Redesigning a minibinder for kinesin light chain

The target was kinesin light chain from leotiomyceta, possibly a single domain of it: MANLASTYWNQGRWKEAESLEVQVMETMKTVLGPDHPDTLTSMANLASTYRNQGRWKEAESLEVQVMETIKTVLGPDHPDTLTSMANLAFTWNSQGRDDKAFELMEQTGV

The starting design was a 75-residue minibinder: DDEDEDDEDEEEVDPLRAAARRYQRDLFEKVREFLKIIKKVKDKEDRRKLLSKVFNEFQKRNDKLQRLKFQIIIA

Predicted structure:
């Protein structure tokens, strides 16, 4: 399943990749729970697929959930937390919300 | 996966996961250095343009990292 989703993603077949990635995310939420690091990784991966489709609102929704959960589970300085903040900042910047994106990146301790 | 819940053992001995984590840290450190420079730029519009440029370059590399992490958790 992951190899097929990655193949679709690399071919720019975003809707096919999205379909498989949603199934992976839902399975991981059920099997591992919504706060499990692998569940969060699957959510971030799906958000990347939404970004490549220009679906910024859908990407933002997942990226906020991932960032908030990772901050709680791993702390604000963990590399995964910092990466999740950068992903959300990129999404906000792409929506024209540059001040929010900059403010978020300042929280990463720069 | 267990790295975030069990923060030392299984993830650190897996060469592929360890390489991904090192790549992630290196990427973020480069972004932090560039943001320090951007913070010193006084003109708000110039800061916005530079920030967008950094995010575009960062996102390309971050997508590759994200795909790698996804392949690891599904393997």
């Amino acid at each position: 399943m992951a190899n097929l989703a990655s193949t679709y993603w690399n071919q720019g077949r975003w809707k096919e990749a999205e379909s498989l990635e949603v199934q992976v995310m839902e399975t991981m939420k059920t099997v591992l729970g919504p706060d499990h690091p692998d569940t969060l990784t699957s959510m971030a991966n799906l958000a990347s697929t939404y970004r490549n489709q220009g679906r910024w609102k859908e990407a933002e929704s997942l990226e906020v959930q991932v960032m908030e959960t990772i901050k709680t589970v791993l702390g604000p300085d963990h590399p995964d937390t910092l990466t999740s903040m950068a992903n959300l900042a990129f999404t906000w910047n792409s929506q024209g919300r540059d001040d929010k994106a900059f403010e978020l990146m300042e929280q990463t301790g720069v | 996966d267990d790295e975030d819940e069990d923060d030392e053992d299984e993830e650190e001995v897996d060469p592929l996961r360890a390489a991904a984590r090192r790549y992630q840290r290196d990427l973020f450190e480069k972004v932090r250095e560039f943001l320090k420079i951007i913070k010193k730029v006084k003109d708000k519009e110039d800061r916005r343009k530079l920030l967008s440029k950094v995010f575009n370059e960062f996102q390309k590399r971050n997508d590759k990292l994200q795909r790698l992490k996804f392949q690891i958790i599904i393997a």

All structures and effects on binding described here came from computational prediction, and none was measured in a laboratory.

The first trial made V31L+L35M+Q71A in the binder. In its second helix, V31 grazed the target's M105 and L35 lay against M105 and V110; in its third, Q71 just reached the target's S6. The combination was predicted to boost binding and became the incumbent, the design on which the next changes were made. L31 now rested on M105, M35 met both F102 and M105, and A71 stayed peripheral. Longer nonpolar side chains probably covered this hydrophobic patch better, though no single change could take the credit.

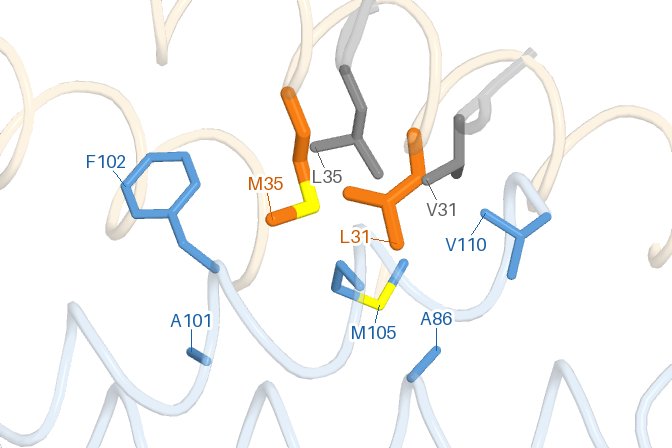
L35M and V31L are shown near the target's F102, M105 and V110, with old side chains gray, new ones orange and target residues blue. Here and below, any dashes link polar atoms that lie close in one sampled model; the description keeps to bonds found in a majority of the models.

Next came R25L+F28V+L51F. R25 had no lasting partner, F28 leaned on the target's L82, M105 and T108, and L51, in the third helix, touched N93 and F102. This design ranked higher and took over. L25 found the target's P79, the smaller V28 kept only L82, and F51 spread across A101, F102 and M105. An aromatic ring seemed well suited to that broad, greasy surface.

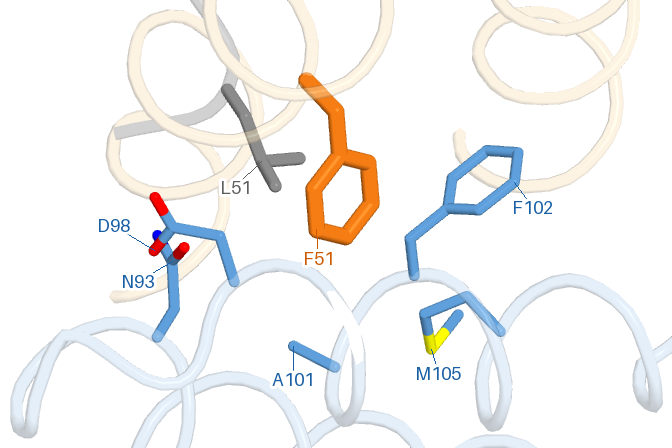
L51F is shown with the target's N93, D98, A101, F102 and M105.

F51L+F58A replaced that ring, along with another that lay against the target's F90. The pair was predicted to diminish binding and was dropped. L51 held on to F102 alone, A58 made no regular contact, and the binder's S52 backbone and N56 lost hydrogen bonds to the target's N93. Reduced hydrophobic coverage was the likely cost, at either position or both.

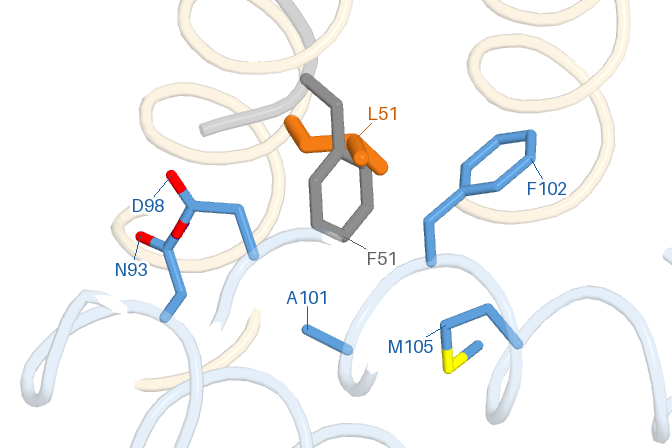
F51L is shown beside the target's A101, F102 and M105.

In R32L+F51N+F70M, the outgoing R32 skimmed the target's L82, T108 and G109, F51 covered the patch around F102, and F70, late in the third helix, touched A2, E21, V24, S42 and N45. The result ranked lower, so the incumbent stayed. L32 reached M105 and V110, and M70 settled among A2, M28, T41 and S42. N51 hydrogen-bonded to N93 but left the hydrophobic patch. Since both designs that gave up F51 had slipped, its loss was the natural suspect.

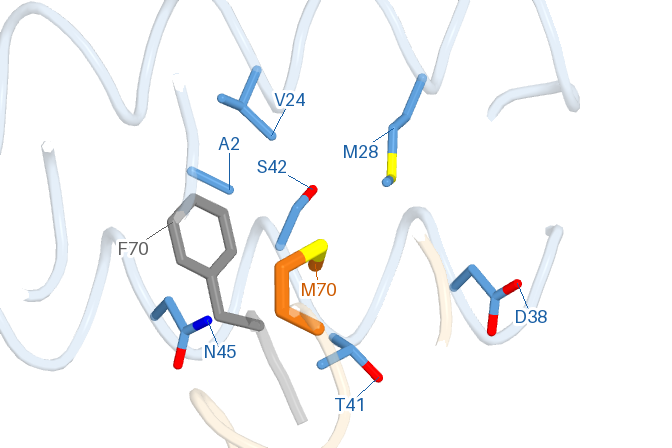
F70M is shown among the target's A2, V24, M28, T41, S42 and N45.

The following trial was Q24H+F55L. Q24, in the second helix, hydrogen-bonded to the target's D80, T83 and the backbone of P79, while F55, in the third, sat against A89, F90, N93 and M105. The model predicted a boost in binding, and both changes were carried forward. H24 kept the bond to T83 and lay alongside P79 and D80. L55 retained A89, F90 and N93 but not M105. Leucine may have fitted more comfortably, although the contacts offered no clear explanation.

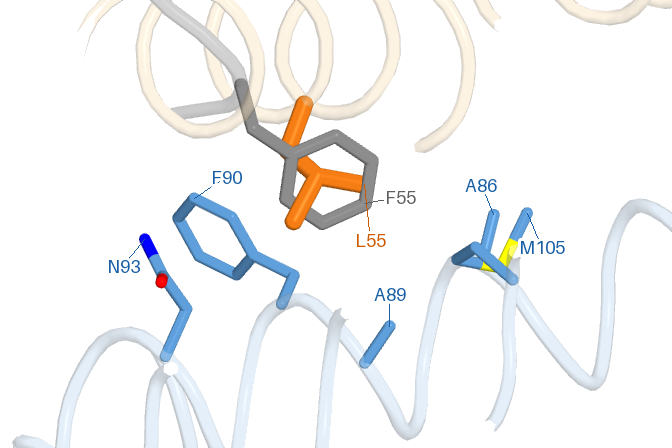
F55L is shown with the target's A86, A89, F90, N93 and M105.

Q59A+Q66N+F70M worked along the third helix. Q59 hydrogen-bonded to the target's N87 and touched F90, Q66 rested on A44, and F70 by now contacted A2 and T41. The trio ranked higher and became the incumbent. A59 still met F90, N66 only brushed the surface, and M70 nestled against A2, M28, T41 and S42. Flexible methionine plausibly followed this surface better than a rigid ring. Its earlier appearance in a lower-ranked design might then have reflected its companions there.

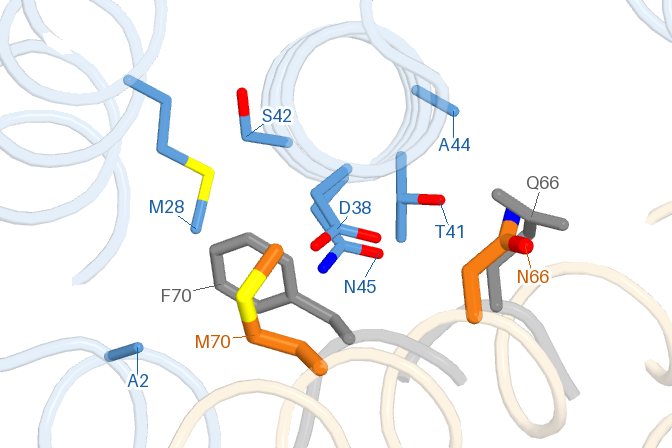
F70M and Q66N are shown near the target's A2, M28, T41, S42, A44 and N45.

R21K+K36G+K39F turned to the second helix, where R21 formed a salt bridge with the target's D80, K36 had no consistent partner, and K39 lay against E106. Predicted binding was essentially unchanged, and the incumbent remained. K21 lost the bridge, G36 came just within reach of V110, and F39 contacted F102, E106 and V110. Either gains and losses cancelled, or these positions mattered little.

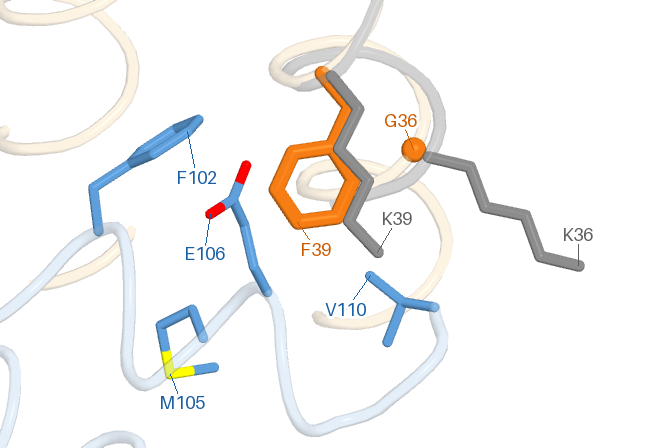
K39F and K36G are shown beside the target's F102, E106 and V110.

A71L+I73E altered the binder's far end, where A71 grazed the target's N3 and I73 touched D38 and T41. The design ranked about level and was not kept. L71 made fuller contact with N3, while E73 put a negative charge beside the negative D38. Any repulsion may have been softened by water at this edge, or offset by the leucine.

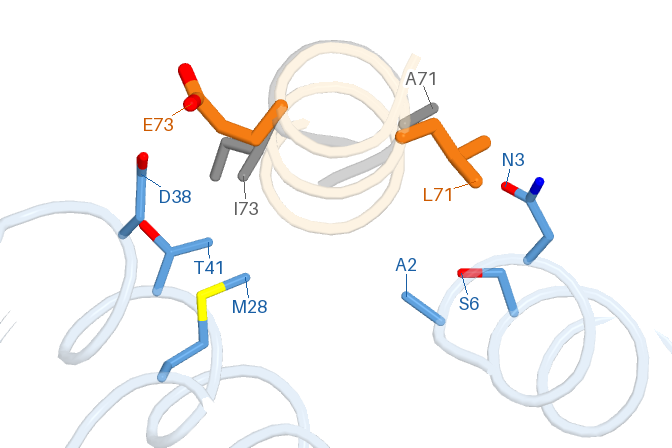
I73E and A71L are shown near the target's N3, D38 and T41.

Then came K39H+R48N+N66S. K39 rested on the target's E106, R48 in the third helix formed a salt bridge with D98, and N66 lightly touched T41, A44 and N45. These changes were predicted to diminish binding and were discarded. S66 gained a hydrogen bond to N45, but H39 and N48 were left with only glancing contacts, and the bridge from the binder's R21 to D80 also disappeared. Withdrawing positive charge from beside acidic target residues probably outweighed the new bond.

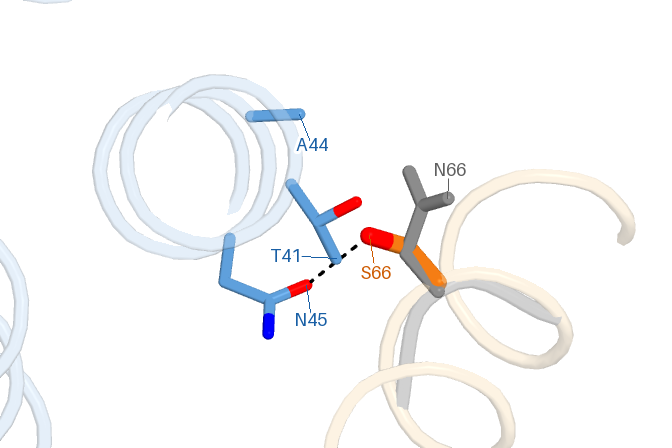
N66S is shown with the target's T41, A44 and N45.

L55Q changed a single residue, a leucine that sat among the target's A86, A89, F90 and N93. It ranked far lower and was rejected. Q55 hydrogen-bonded to N93, S94 and the backbone of F90, yet it lost A86 and A89, and the binder's F51 came away from F102. Phenylalanine and leucine had both served here, so the site appeared to need a nonpolar side chain. New hydrogen bonds presumably could not repay the cost of stripping water from an amide.

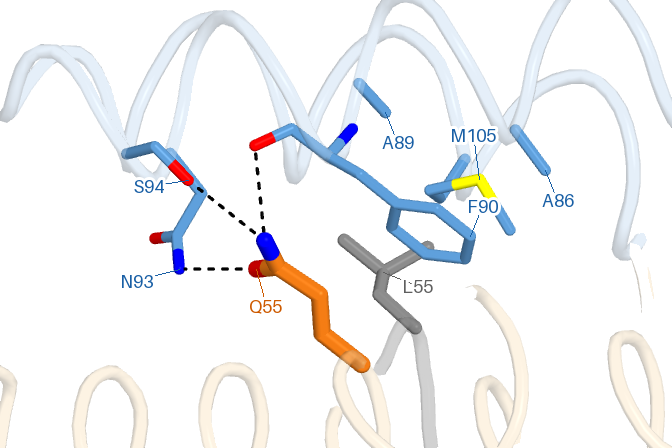
L55Q is shown among the target's A86, A89, F90, N93 and S94.

In K36E+R47L+S52D, K36 started without a regular partner, while in the third helix R47 lay against the target's F102 and S52 hydrogen-bonded to N93. The set was predicted to diminish binding sharply, leaving the incumbent in place. D52 kept the bond to N93, but L47 only skimmed F102 and E36 hardly met V110. Every change made the binder more negative near the target's acidic D98, D99 and E106, which might explain the drop alongside the poorer cover of F102.

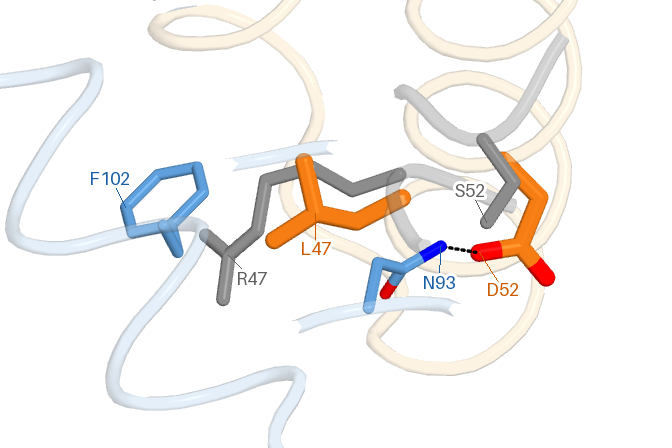
S52D and R47L are shown beside the target's N93 and F102.

I74Q replaced the binder's penultimate residue, which touched the target's A2 and N3. This lone change ranked higher and joined the incumbent. Q74 touched the same residues, and the neighbouring I73 lost contact with the target's T41, so the contacts did not explain the gain. Perhaps glutamine, polar and comfortable in helices, suited an exposed helix end.

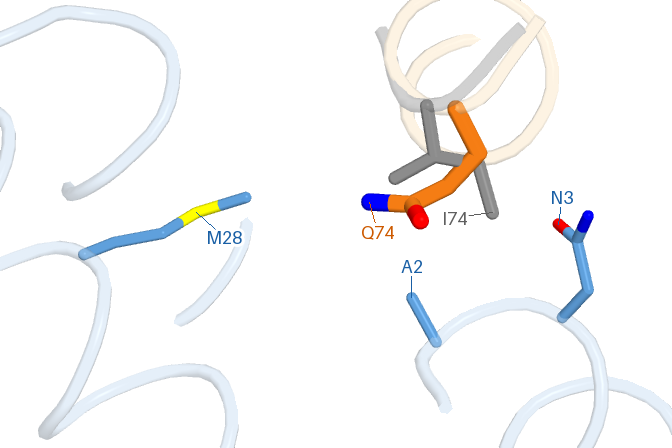
I74Q is shown near the target's A2, N3 and M28.

D2E+R32K+N56K followed. D2 lay in a loop with no settled target contact, R32 leaned on the target's L82, and N56, in the third helix, on F90. The ranking hardly moved, and none of the changes was adopted. E2 remained unengaged, K32 kept L82 and added V110, and K56 still met F90. The lysines' hydrocarbon stems could apparently supply much the same contact as before.

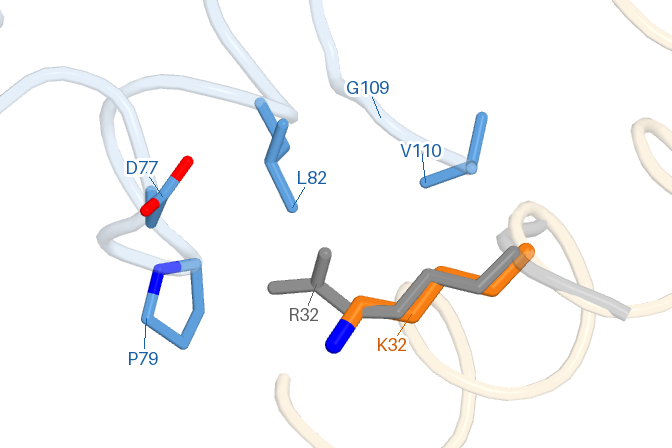
R32K is shown with the target's P79, L82 and V110.

D9N+P15A+N56K again replaced the asparagine beside the target's F90, together with residues in the first and second helices that had no lasting partners. No real change in binding was predicted, so the incumbent stood. N9 and A15 stayed off the interface and K56 again touched F90, reinforcing the impression that position 56 was permissive.

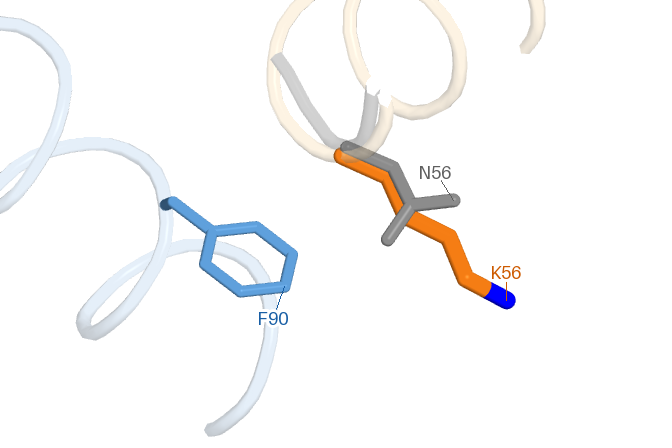
N56K is shown next to the target's F90.

R21F+R67H+I73V came next. R21 paired with the target's D80, and I73 touched D38. R67, in the third helix, lay against S6, W9 and N45, formed a salt bridge with E21, and hydrogen-bonded to T49 and the backbone of N45. The variant ranked about even and was set aside. F21 lost its partner and V73 kept D38. H67 preserved the contacts with S6, W9 and N45 and hydrogen-bonded to E21 and N45, so histidine seemed able to do much of arginine's job.

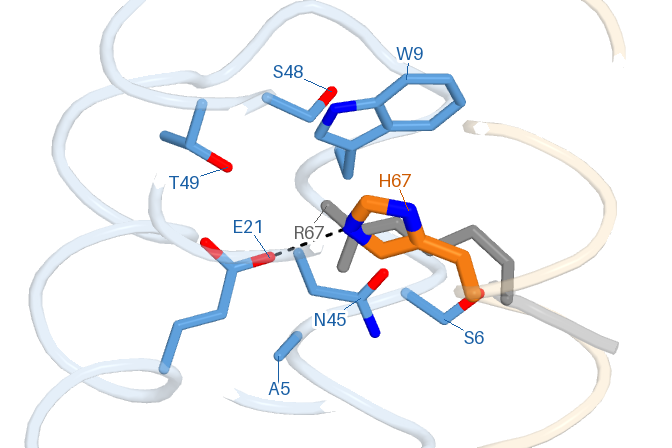
R67H is shown among the target's S6, W9, E21, N45 and T49.

R32F+R67H+M70F replaced the arginine on the target's L82, the arginine paired with E21, and the methionine against A2, M28, T41 and S42. The prediction was for greatly diminished binding, and the changes were abandoned. F32 touched L82 and T108, H67 still bonded to E21, and F70 added V24 and D38. Elsewhere, the binder's L31 lost L82 and L55 lost A86. Because R67H had been tolerated in other company, suspicion fell on the bulky rings, which may have shifted the binder despite their extra contacts.

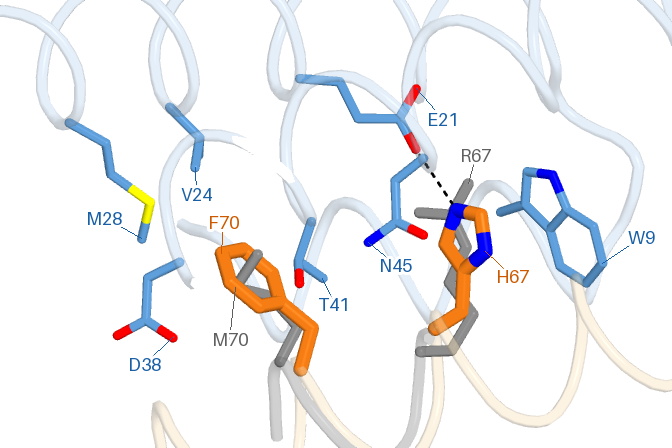
M70F and R67H are shown near the target's W9, E21, V24, M28, D38 and N45.

N56Y+Q74Y put tyrosines where N56 met the target's F90 and Q74 met A2 and N3. This design ranked alongside the incumbent without displacing it. Y56 stayed on F90, and Y74 kept A2 while trading N3 for M28. Both sites seemed to have room for a ring with a polar tip, but no evident use for it.

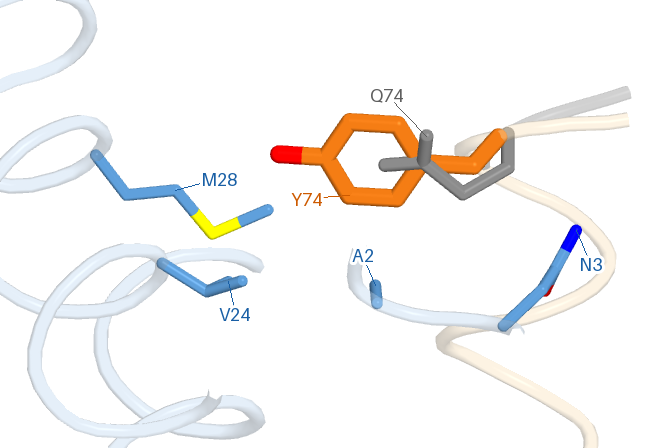
Q74Y is shown with the target's A2, N3, V24 and M28.

The best design overall was therefore the one completed by I74Q, which ranked far higher than the start and had a confidently predicted interface: DDEDEDDEDEEEVDPLRAAARRYHLDLVEKLREFMKIIKKVKDKEDRRKLFSKVLNEFAKRNDKLNRLKMAIIQA

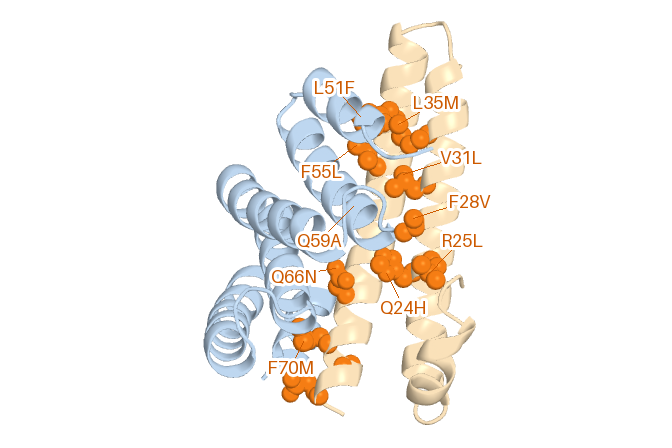
The whole final complex is shown with the target pale blue, the binder pale orange and the side chains that differ from the start as orange spheres.

Taken together, the predictions favored a nonpolar core on the binder's second and third helices. The clearest requirement was a hydrophobic residue at 55, with leucine against the target's A86, A89 and F90. Less directly, they favored phenylalanine at 51 over A101, F102 and M105, supported by the binder's L25, L31, M35 and F58, and flexible methionine at 70 near the target's M28 and T41.

Around that core, the favored designs kept the binder's R47 and R48 near the target's F102 and D98, S52 bonded to N93, D63 paired with R51, and a hydrogen-bond donor at 67 facing E21. Glutamine was preferred to isoleucine at 74, while positions 21, 56 and 73 appeared tolerant. The predictions argued against polar residues at 51 or 55, added negative charge near the target's acidic residues, and bulky rings introduced together at 32 and 70. Extra contacts or hydrogen bonds were no guarantee of better predicted binding, especially when they came at the expense of the hydrophobic core.